Fitting a minibinder to a mussel HEPN domain

A surface that mixes oily side chains with charged ones poses a chemical problem: a binder has to cover the first without leaving the second short of water or a polar partner. Here that surface belongs to a DZIP3-like HEPN domain-containing protein from Mytilus galloprovincialis, and the binder has 63 residues. Every structure and ranking below comes from computation, with nothing measured at the bench.

Target sequence: MTALLDRKPKDIPEIVRKITTEERDFLRIILLLHRVACPAVRLKFNTIFYPIDLKQTLNDNKNKLKYLKDQKRITSSHWDLLFPNNDETSSKDFGLKLMLILISNLKPTDVDQEEMQAIHSLESYLYTVARNNSGQVSKDNFEDYCKDICSAIILIGGDSYGKRFTNICCSLHIDVKIEEYLKTLCSE

Starting binder: MSDFDDFDDFDDLSPEEKAELVSIIKDKFREVTGSPPNSPRDLLLVAAGLIEGPDFLEDFFDF

Folding the sequences together gives this model.
């Protein structure tokens, strides 16, 4: 879409904006990653990084984690989750990206090759979303992304996550809530 | 954070609580990206953050 600078309907009120199908599908991918992929990965993460051993495992790998931070592959916010001042480290507080980074960089041999490919696929889709500057996903891309993400989620977390994925893809009524939230944001 | 766990929690908030949540999400966006939300994509992500909570944003930006 080309904005020829002057010919977007400049009189459209900012408070009345409908999201397009492509914007809705962008948000659906994000919600699939956050609501389904994240808990599926957390389930796998906890089998690799047992909660009782998590703190020790992170301390044993502190130099490698510092290297990742220096390379900007993890943030200062991530670092504070890994090594909190109260010394109470918990994977409950980790986001999807952090858990994927930890699996792939600290314990790559603790998952089989097919599972590691699924981990890398999810990392790739987080990158794809992060670099998507339009906030739009085409219908064809949405179908491909959903197929790939769903396959990775099932392989990592099991069939129950496939059912949860389907619920979000088929039944979530995003556009009404998001349009109301956009109206709230624009009035500010 | 129980106030941000459900899709419908935002609708139950007072106008003042909504304004505070919007401010929190916009501040988190600036913290993660270094800029205030501006583009149509940025506004969609902030709106999604109103649903999912502020920590959601960390996963979806390049560093």
């Amino acid at each position: 879409m080309t904005a020829l600078l002057d010919r977007k309907p400049k009189d459209i009120p900012e408070i009345v904006r409908k999201i397009t199908t492509e914007e809705r599908d962008f948000l659906r991918i994000i919600l699939l990653l956050h609501r389904v992929a994240c808990p599926a990965v957390r389930l796998k993460f906890n089998t690799i990084f047992y909660p009782i051993d998590l703190k020790q495992t992170l301390n044993d790998n502190k130099n490698k984690l510092k290297y990742l931070k220096d390379q900007k592959r993890i943030t200062s916010s991530h670092w504070d989750l890994l090594f909190p001042n109260n010394d109470e480290t918990s994977s409950k507080d980790f986001g999807l990206k952090l858990m994927l980074i930890l699996i792939s960089n600290l314990k790559p041999t603790d998952v089989d090759q097919e599972e590691m490919q699924a981990i890398h696929s999810l990392e790739s889709y987080l990158y794809t979303v992060a670099r998507n500057n339009s906030g739009q996903v085409s219908k064809d891309n949405f179908e491909d992304y959903c197929k790939d993400i769903c396959s990775a989620i099932i392989l990592i977390g099991g069939d129950s996550y496939g059912k949860r994925f389907t619920n979000i893809c088929c039944s979530l009524h995003i556009d009404v809530k998001i349009e109301e939230y956009l109206k709230t944001l624009c009035s500010e | 954070m129980s106030d941000f766990d459900d899709f419908d929690d935002f609708d139950d908030l007072s106008p003042e609580e909504k304004a505070e949540l919007v401010s929190i999400i916009k501040d988190k966006f600036r913290e993660v990206t270094g800029s205030p939300p501006n583009s149509p994509r940025d506004l969609l992500l902030v709106a999604a953050g109103l649903i999912e909570g502020p920590d959601f944003l960390e996963d979806f930006f390049d560093f």

Each candidate is compared with the working design, the best so far. Mutations are always in the binder, and the residues they touch are the target's.

What happens with E58I, in the binder's third helix, where the glutamate only brushes the target's T75, S77, H78 and K97? The candidate ranks higher and becomes the working design. I58 merely grazes S77, so its own contacts do not explain the gain. Elsewhere, binder F7 reaches target I174 and binder V22 reaches target E188.

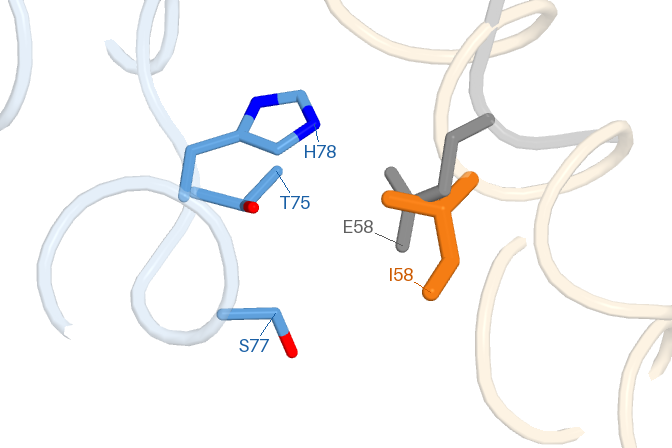
E58I beside target T75, S77 and H78, with the old side chain in gray, the new one in orange and target residues in blue. Only one of the repeated predictions is pictured each time, with dashes for its possible hydrogen bonds; the description keeps to bonds found in a majority of the models.

How do K26M and P40R fare together, when K26 in the first helix skims the target's L185 and E188, and P40 in the second skims R17 and E23? The calculation favors the pair, and both are carried forward. M26 makes no lasting contact, while R40 forms a salt bridge with E23 and a hydrogen bond to the K18 backbone. Arginine's long reach and positive charge probably suit this spot, though neither mutation is tested alone.

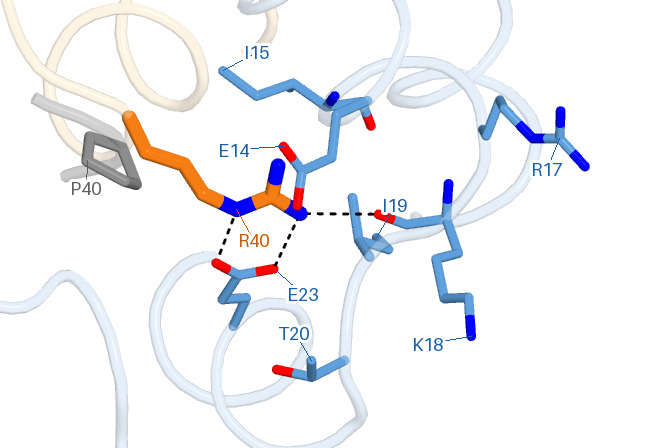
P40R with target E14, I15, R17, K18 and E23.

What follows from D62P, in the binder's tail, where the aspartate rests against the target's H78 and hydrogen-bonds to it? This candidate ranks lower and is set aside. P62 only grazes A130. Proline cannot supply the side-chain hydrogen bond and restricts the backbone, and either could matter.

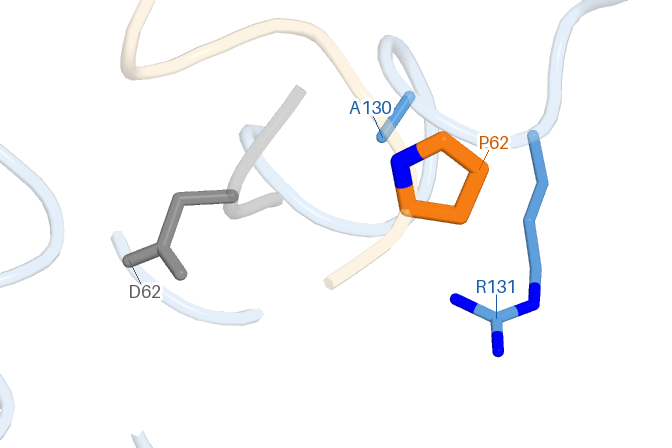
D62P near target A130 and R131, with the old binder overlaid on the new pose.

What about I51L with I58L, given that I51 in the second helix lies against the target's K177, I178 and Y181, while I58 has no stable partner? The pair is disfavored and dropped. The binder shifts, L51 keeps K177 and Y181 but misses I178, and L58 brushes S77 and H78. Isoleucine's branching may fit position 51 better, but the two effects cannot be separated.

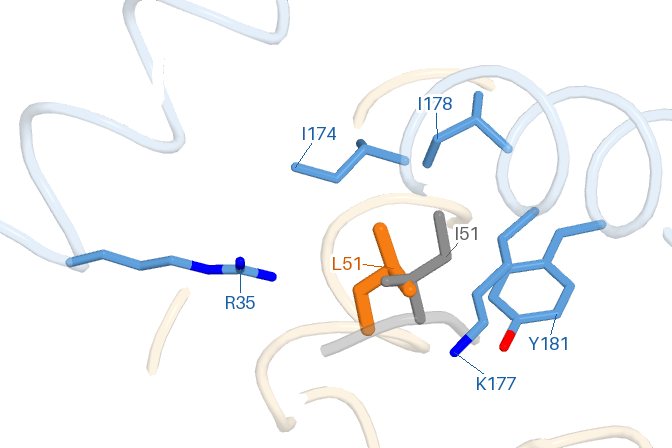
I51L among target K177, I178 and Y181.

How does the design respond to E52R and D59E? In the second helix, E52 touches the target's L31 and H34 and forms a salt bridge with R35, while D59 in the tail hydrogen-bonds to H34. The result ranks far lower, so neither is kept. R52 puts a positive charge beside R35, and E59 trades H34 for G95 and the K97 backbone. Turning attraction into repulsion is a likely contributor.

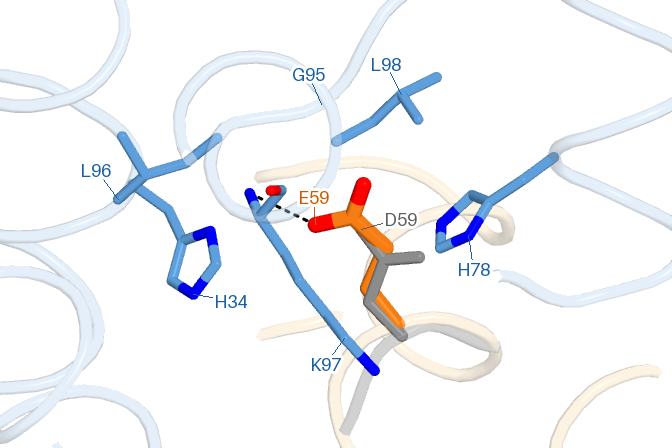
D59E with target H34, G95 and K97, with the old binder overlaid on the new pose.

What does F61N do at a tail position with no consistent target contact? The calculation disfavors it, and F61 stays. N61 lightly touches the target's T75 and K97, and binder F63 loses target L96. These contacts explain little, although the ring may help shape the tail.

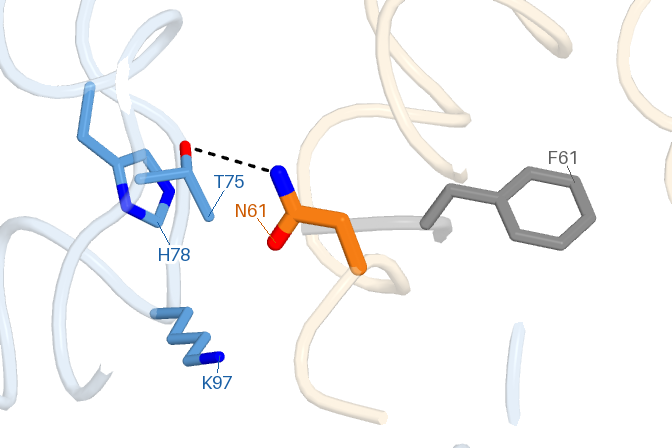
F61N near target T75, H78 and K97.

What is the effect of R41A, in the second helix, where arginine lies against the target's F26, N132, N133 and G135 and hydrogen-bonds to the backbone of A130 and N132? The candidate ranks far lower and is discarded. A41 touches only N133. As this mutation stands alone, it suggests that the interface relies on arginine's length and its hydrogen bonds to backbone oxygens.

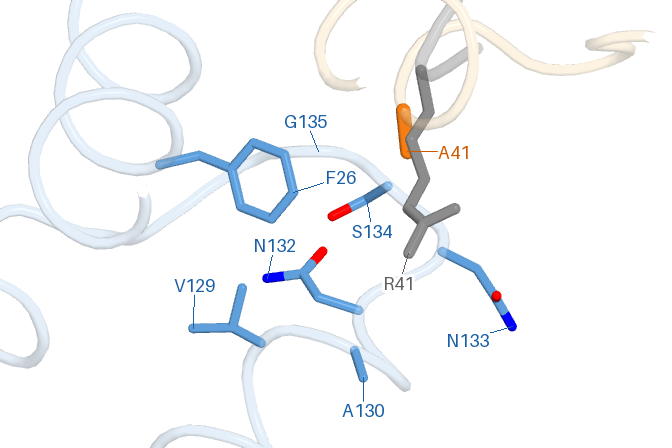
R41A with target F26, A130, N132, N133 and G135.

Where do A48G and F60L lead, when A48 in the second helix grazes the target's L27 and I178, and F60 in the tail sits against F26, I30 and V129? They are strongly disfavored and go no further. The binder moves, G48 just reaches I178, and L60 retains only I30. Glycine may loosen the helix while leucine covers less of the oily patch.

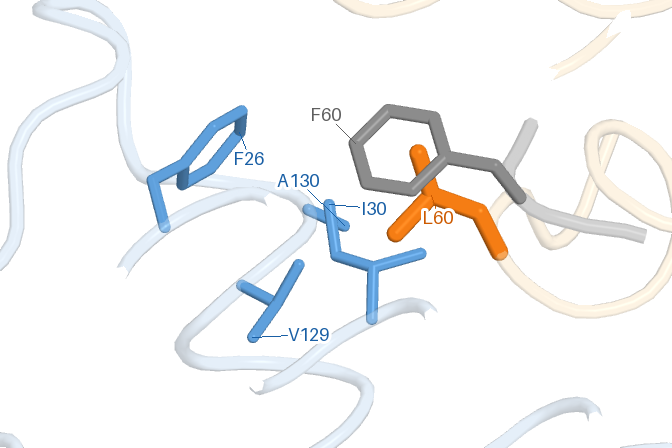
F60L with target F26, I30 and V129.

How do L50K and D55I compare, given that L50 in the second helix covers the target's Y181 and L185, and D55 in the third brushes H34? This pair ranks far below the working design, which stands. In a shifted pose, K50 keeps Y181 but loses L185, and I55 meets D93. Each mutation sets a charged group against a nonpolar surface or the reverse, so either could be costly.

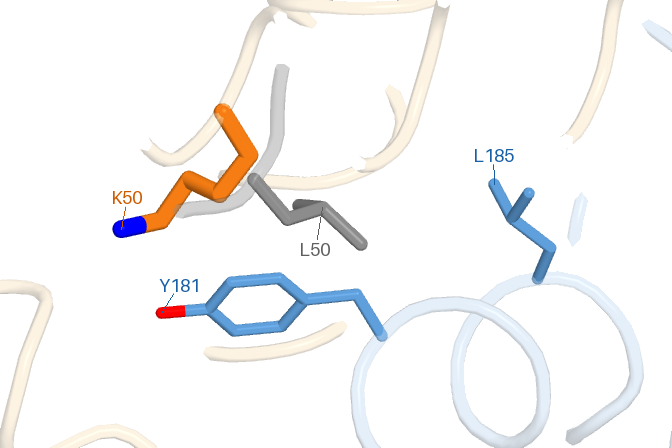
L50K beside target Y181 and L185.

What comes of M26E and L50F, with M26 making no regular target contact and L50 again on Y181 and L185? The calculation strongly disfavors them, and both are dropped. E26 grazes L185, while F50 touches only Y181 and binder A47 loses target L182. Since lysine and phenylalanine both give up L185, leucine's shape may matter beyond its oiliness, though each comes with a second mutation.

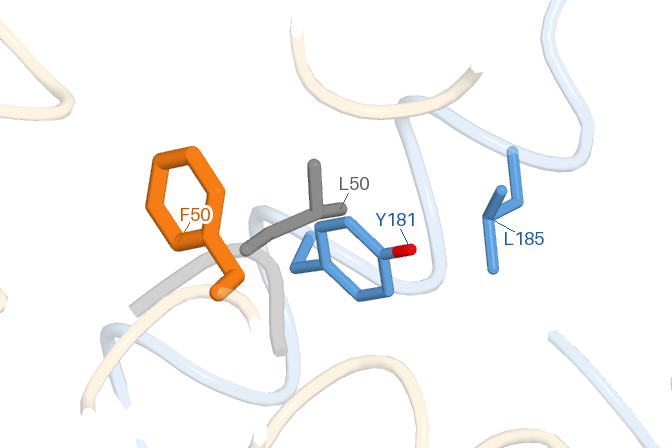
L50F beside target Y181 and L185.

What happens with L43Y and F56L? In the second helix, L43 only skims the target's I12, L182 and L185, while F56 in the third rests on I30, L31 and H34. The candidate ranks higher and takes over as the working design. The pose shifts, Y43 lies against P9, I15 and L185, and L56 keeps I30 and H34. Binder D11 also gains a hydrogen bond to target Y181. The larger ring plausibly fills space that leucine left open, but the credit belongs to the pair.

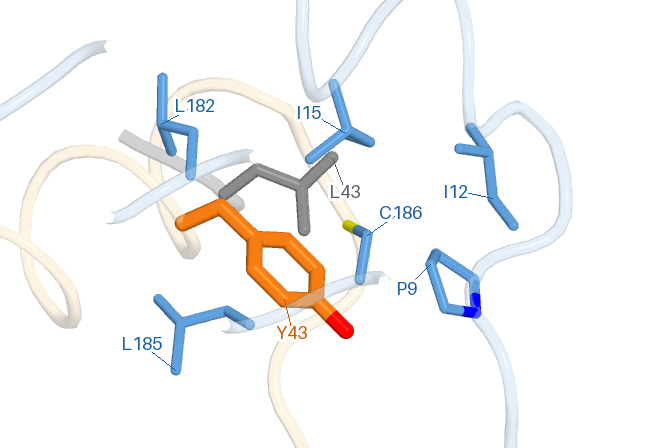
L43Y among target P9, I12, I15, L182 and L185.

How do D55M and F61N fare, now that D55 brushes the target's H34 and F61 brushes A130? Together they rank lower and are not adopted. M55 gains L81 and G95, N61 still grazes A130, and binder F60 loses target H34. F61N is disfavored alone in an earlier design, so the methionine's own effect is unclear.

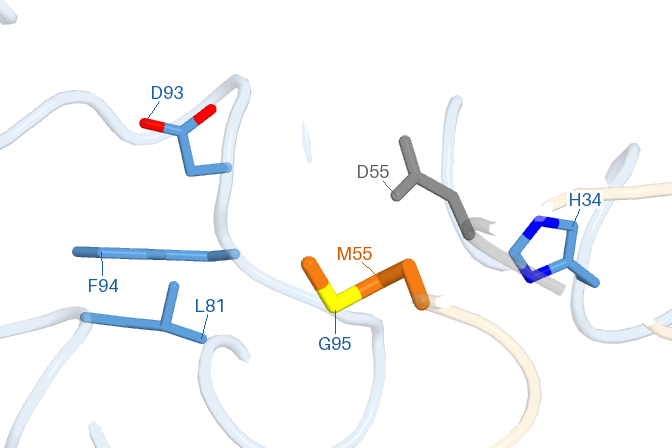
D55M with target H34, L81 and G95.

What about combining D59E and F60L? Here D59 touches the target's G95 and L96 and hydrogen-bonds to the backbone of L96 and K97, while F60 nestles among I30, L33, H34, L126 and V129. The combination is disfavored, leaving the working design unchanged. E59 touches G95 but moves its hydrogen bonding to H34, and L60 reaches only I30. Both the lost backbone bonds and the emptier pocket may contribute.

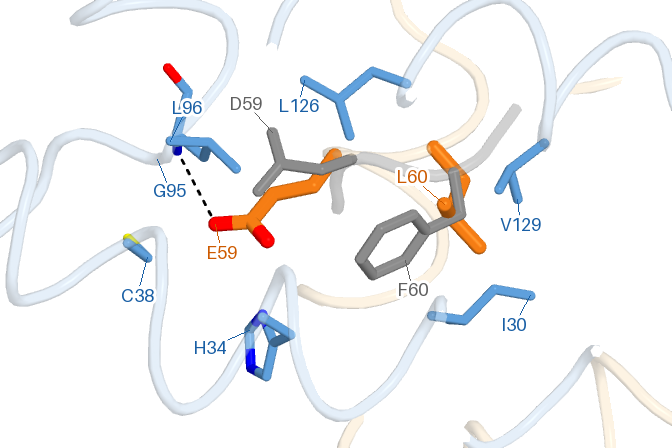
D59E and F60L with target I30, H34, G95, L96, L126 and V129.

What does F63N do at the binder's C-terminus, where the ring lies against the target's T75, H78 and K97? It ranks lower, so phenylalanine remains. N63 hydrogen-bonds to K97 but gives up the packing. An exposed hydrogen bond competes with water and probably repays less than the ring's broad contact.

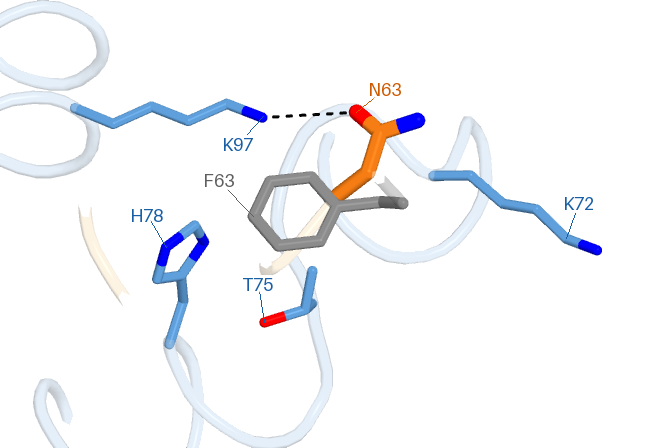
F63N with target T75, H78 and K97.

How does F60M perform in the pocket where phenylalanine touches the target's I30, L33, H34, L126 and V129? The calculation disfavors it, and it is set aside. M60 holds only I30 and V129. This single mutation suggests that a flexible oily chain fills the space less well than a broad ring.

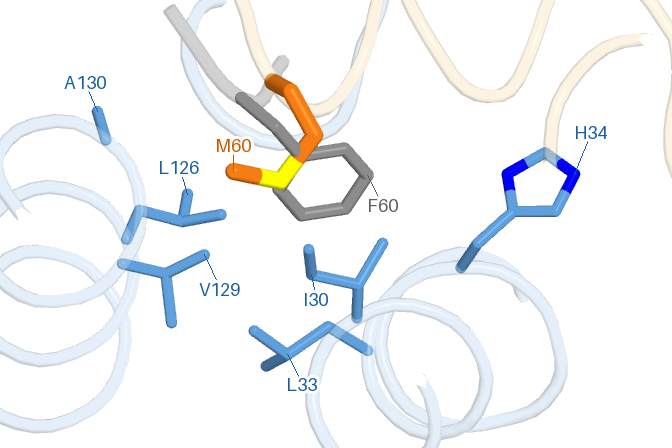
F60M among target I30, L33, H34, L126 and V129.

What results from I51D and F60H, with I51 against the target's K177, I178 and Y181, and F60 in that same pocket? The pair ranks lower and is not retained. D51 forms a salt bridge with R35 and a hydrogen bond to Y181 but leaves K177 and I178, and binder D11 loses Y181. H60 touches only I30 and V129. The new polar contacts apparently fail to offset the lost packing, though the cost cannot be divided between the mutations.

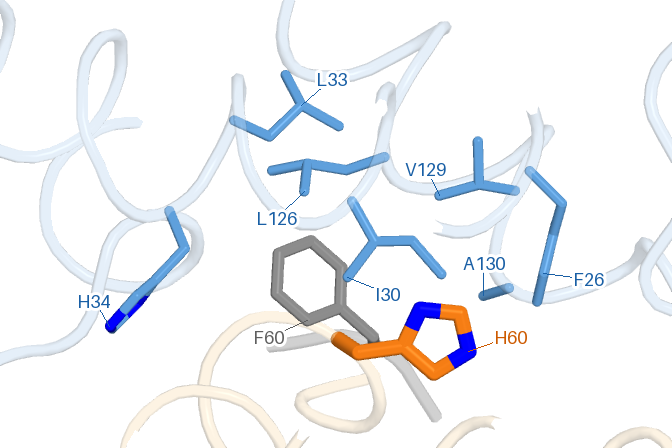
F60H among target I30, L33, H34, L126 and V129.

The best design overall carries K26M, P40R, L43Y, F56L and E58I. It ranks far higher than the start, and its interface is predicted with confidence.

Final binder: MSDFDDFDDFDDLSPEEKAELVSIIMDKFREVTGSPPNSRRDYLLVAAGLIEGPDLLIDFFDF

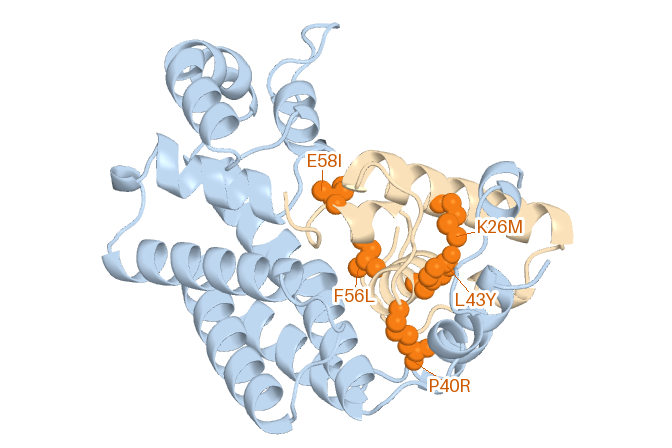
The whole final complex, with the target in pale blue, the binder in pale orange and side chains that differ from the start as orange spheres.

For this target, the predictions favor nonpolar packing supported by well-placed polar groups. The clearest evidence, from single mutations, supports arginine at binder position 41 to reach the target backbone around N132, phenylalanine at 60 to fill the pocket between I30 and V129, and phenylalanine at 63 against T75, H78 and K97. Single mutations also support F61, D62 and I58, for less evident reasons.

Paired mutations suggest, less firmly, that the binder benefits from arginine at 40 near target E23, tyrosine at 43 against P9 and I15, and leucine at 50 with isoleucine at 51 along the helix bearing Y181. They also point to glutamate at 52 facing R35 and aspartate at 59 beside the L96 and K97 backbone, with leucine accommodated at 56. The predictions argue against shortening binder R41, facing target R35 with a positive charge, substituting a smaller or more flexible side chain at 60, and trading broad nonpolar contact for an exposed polar one.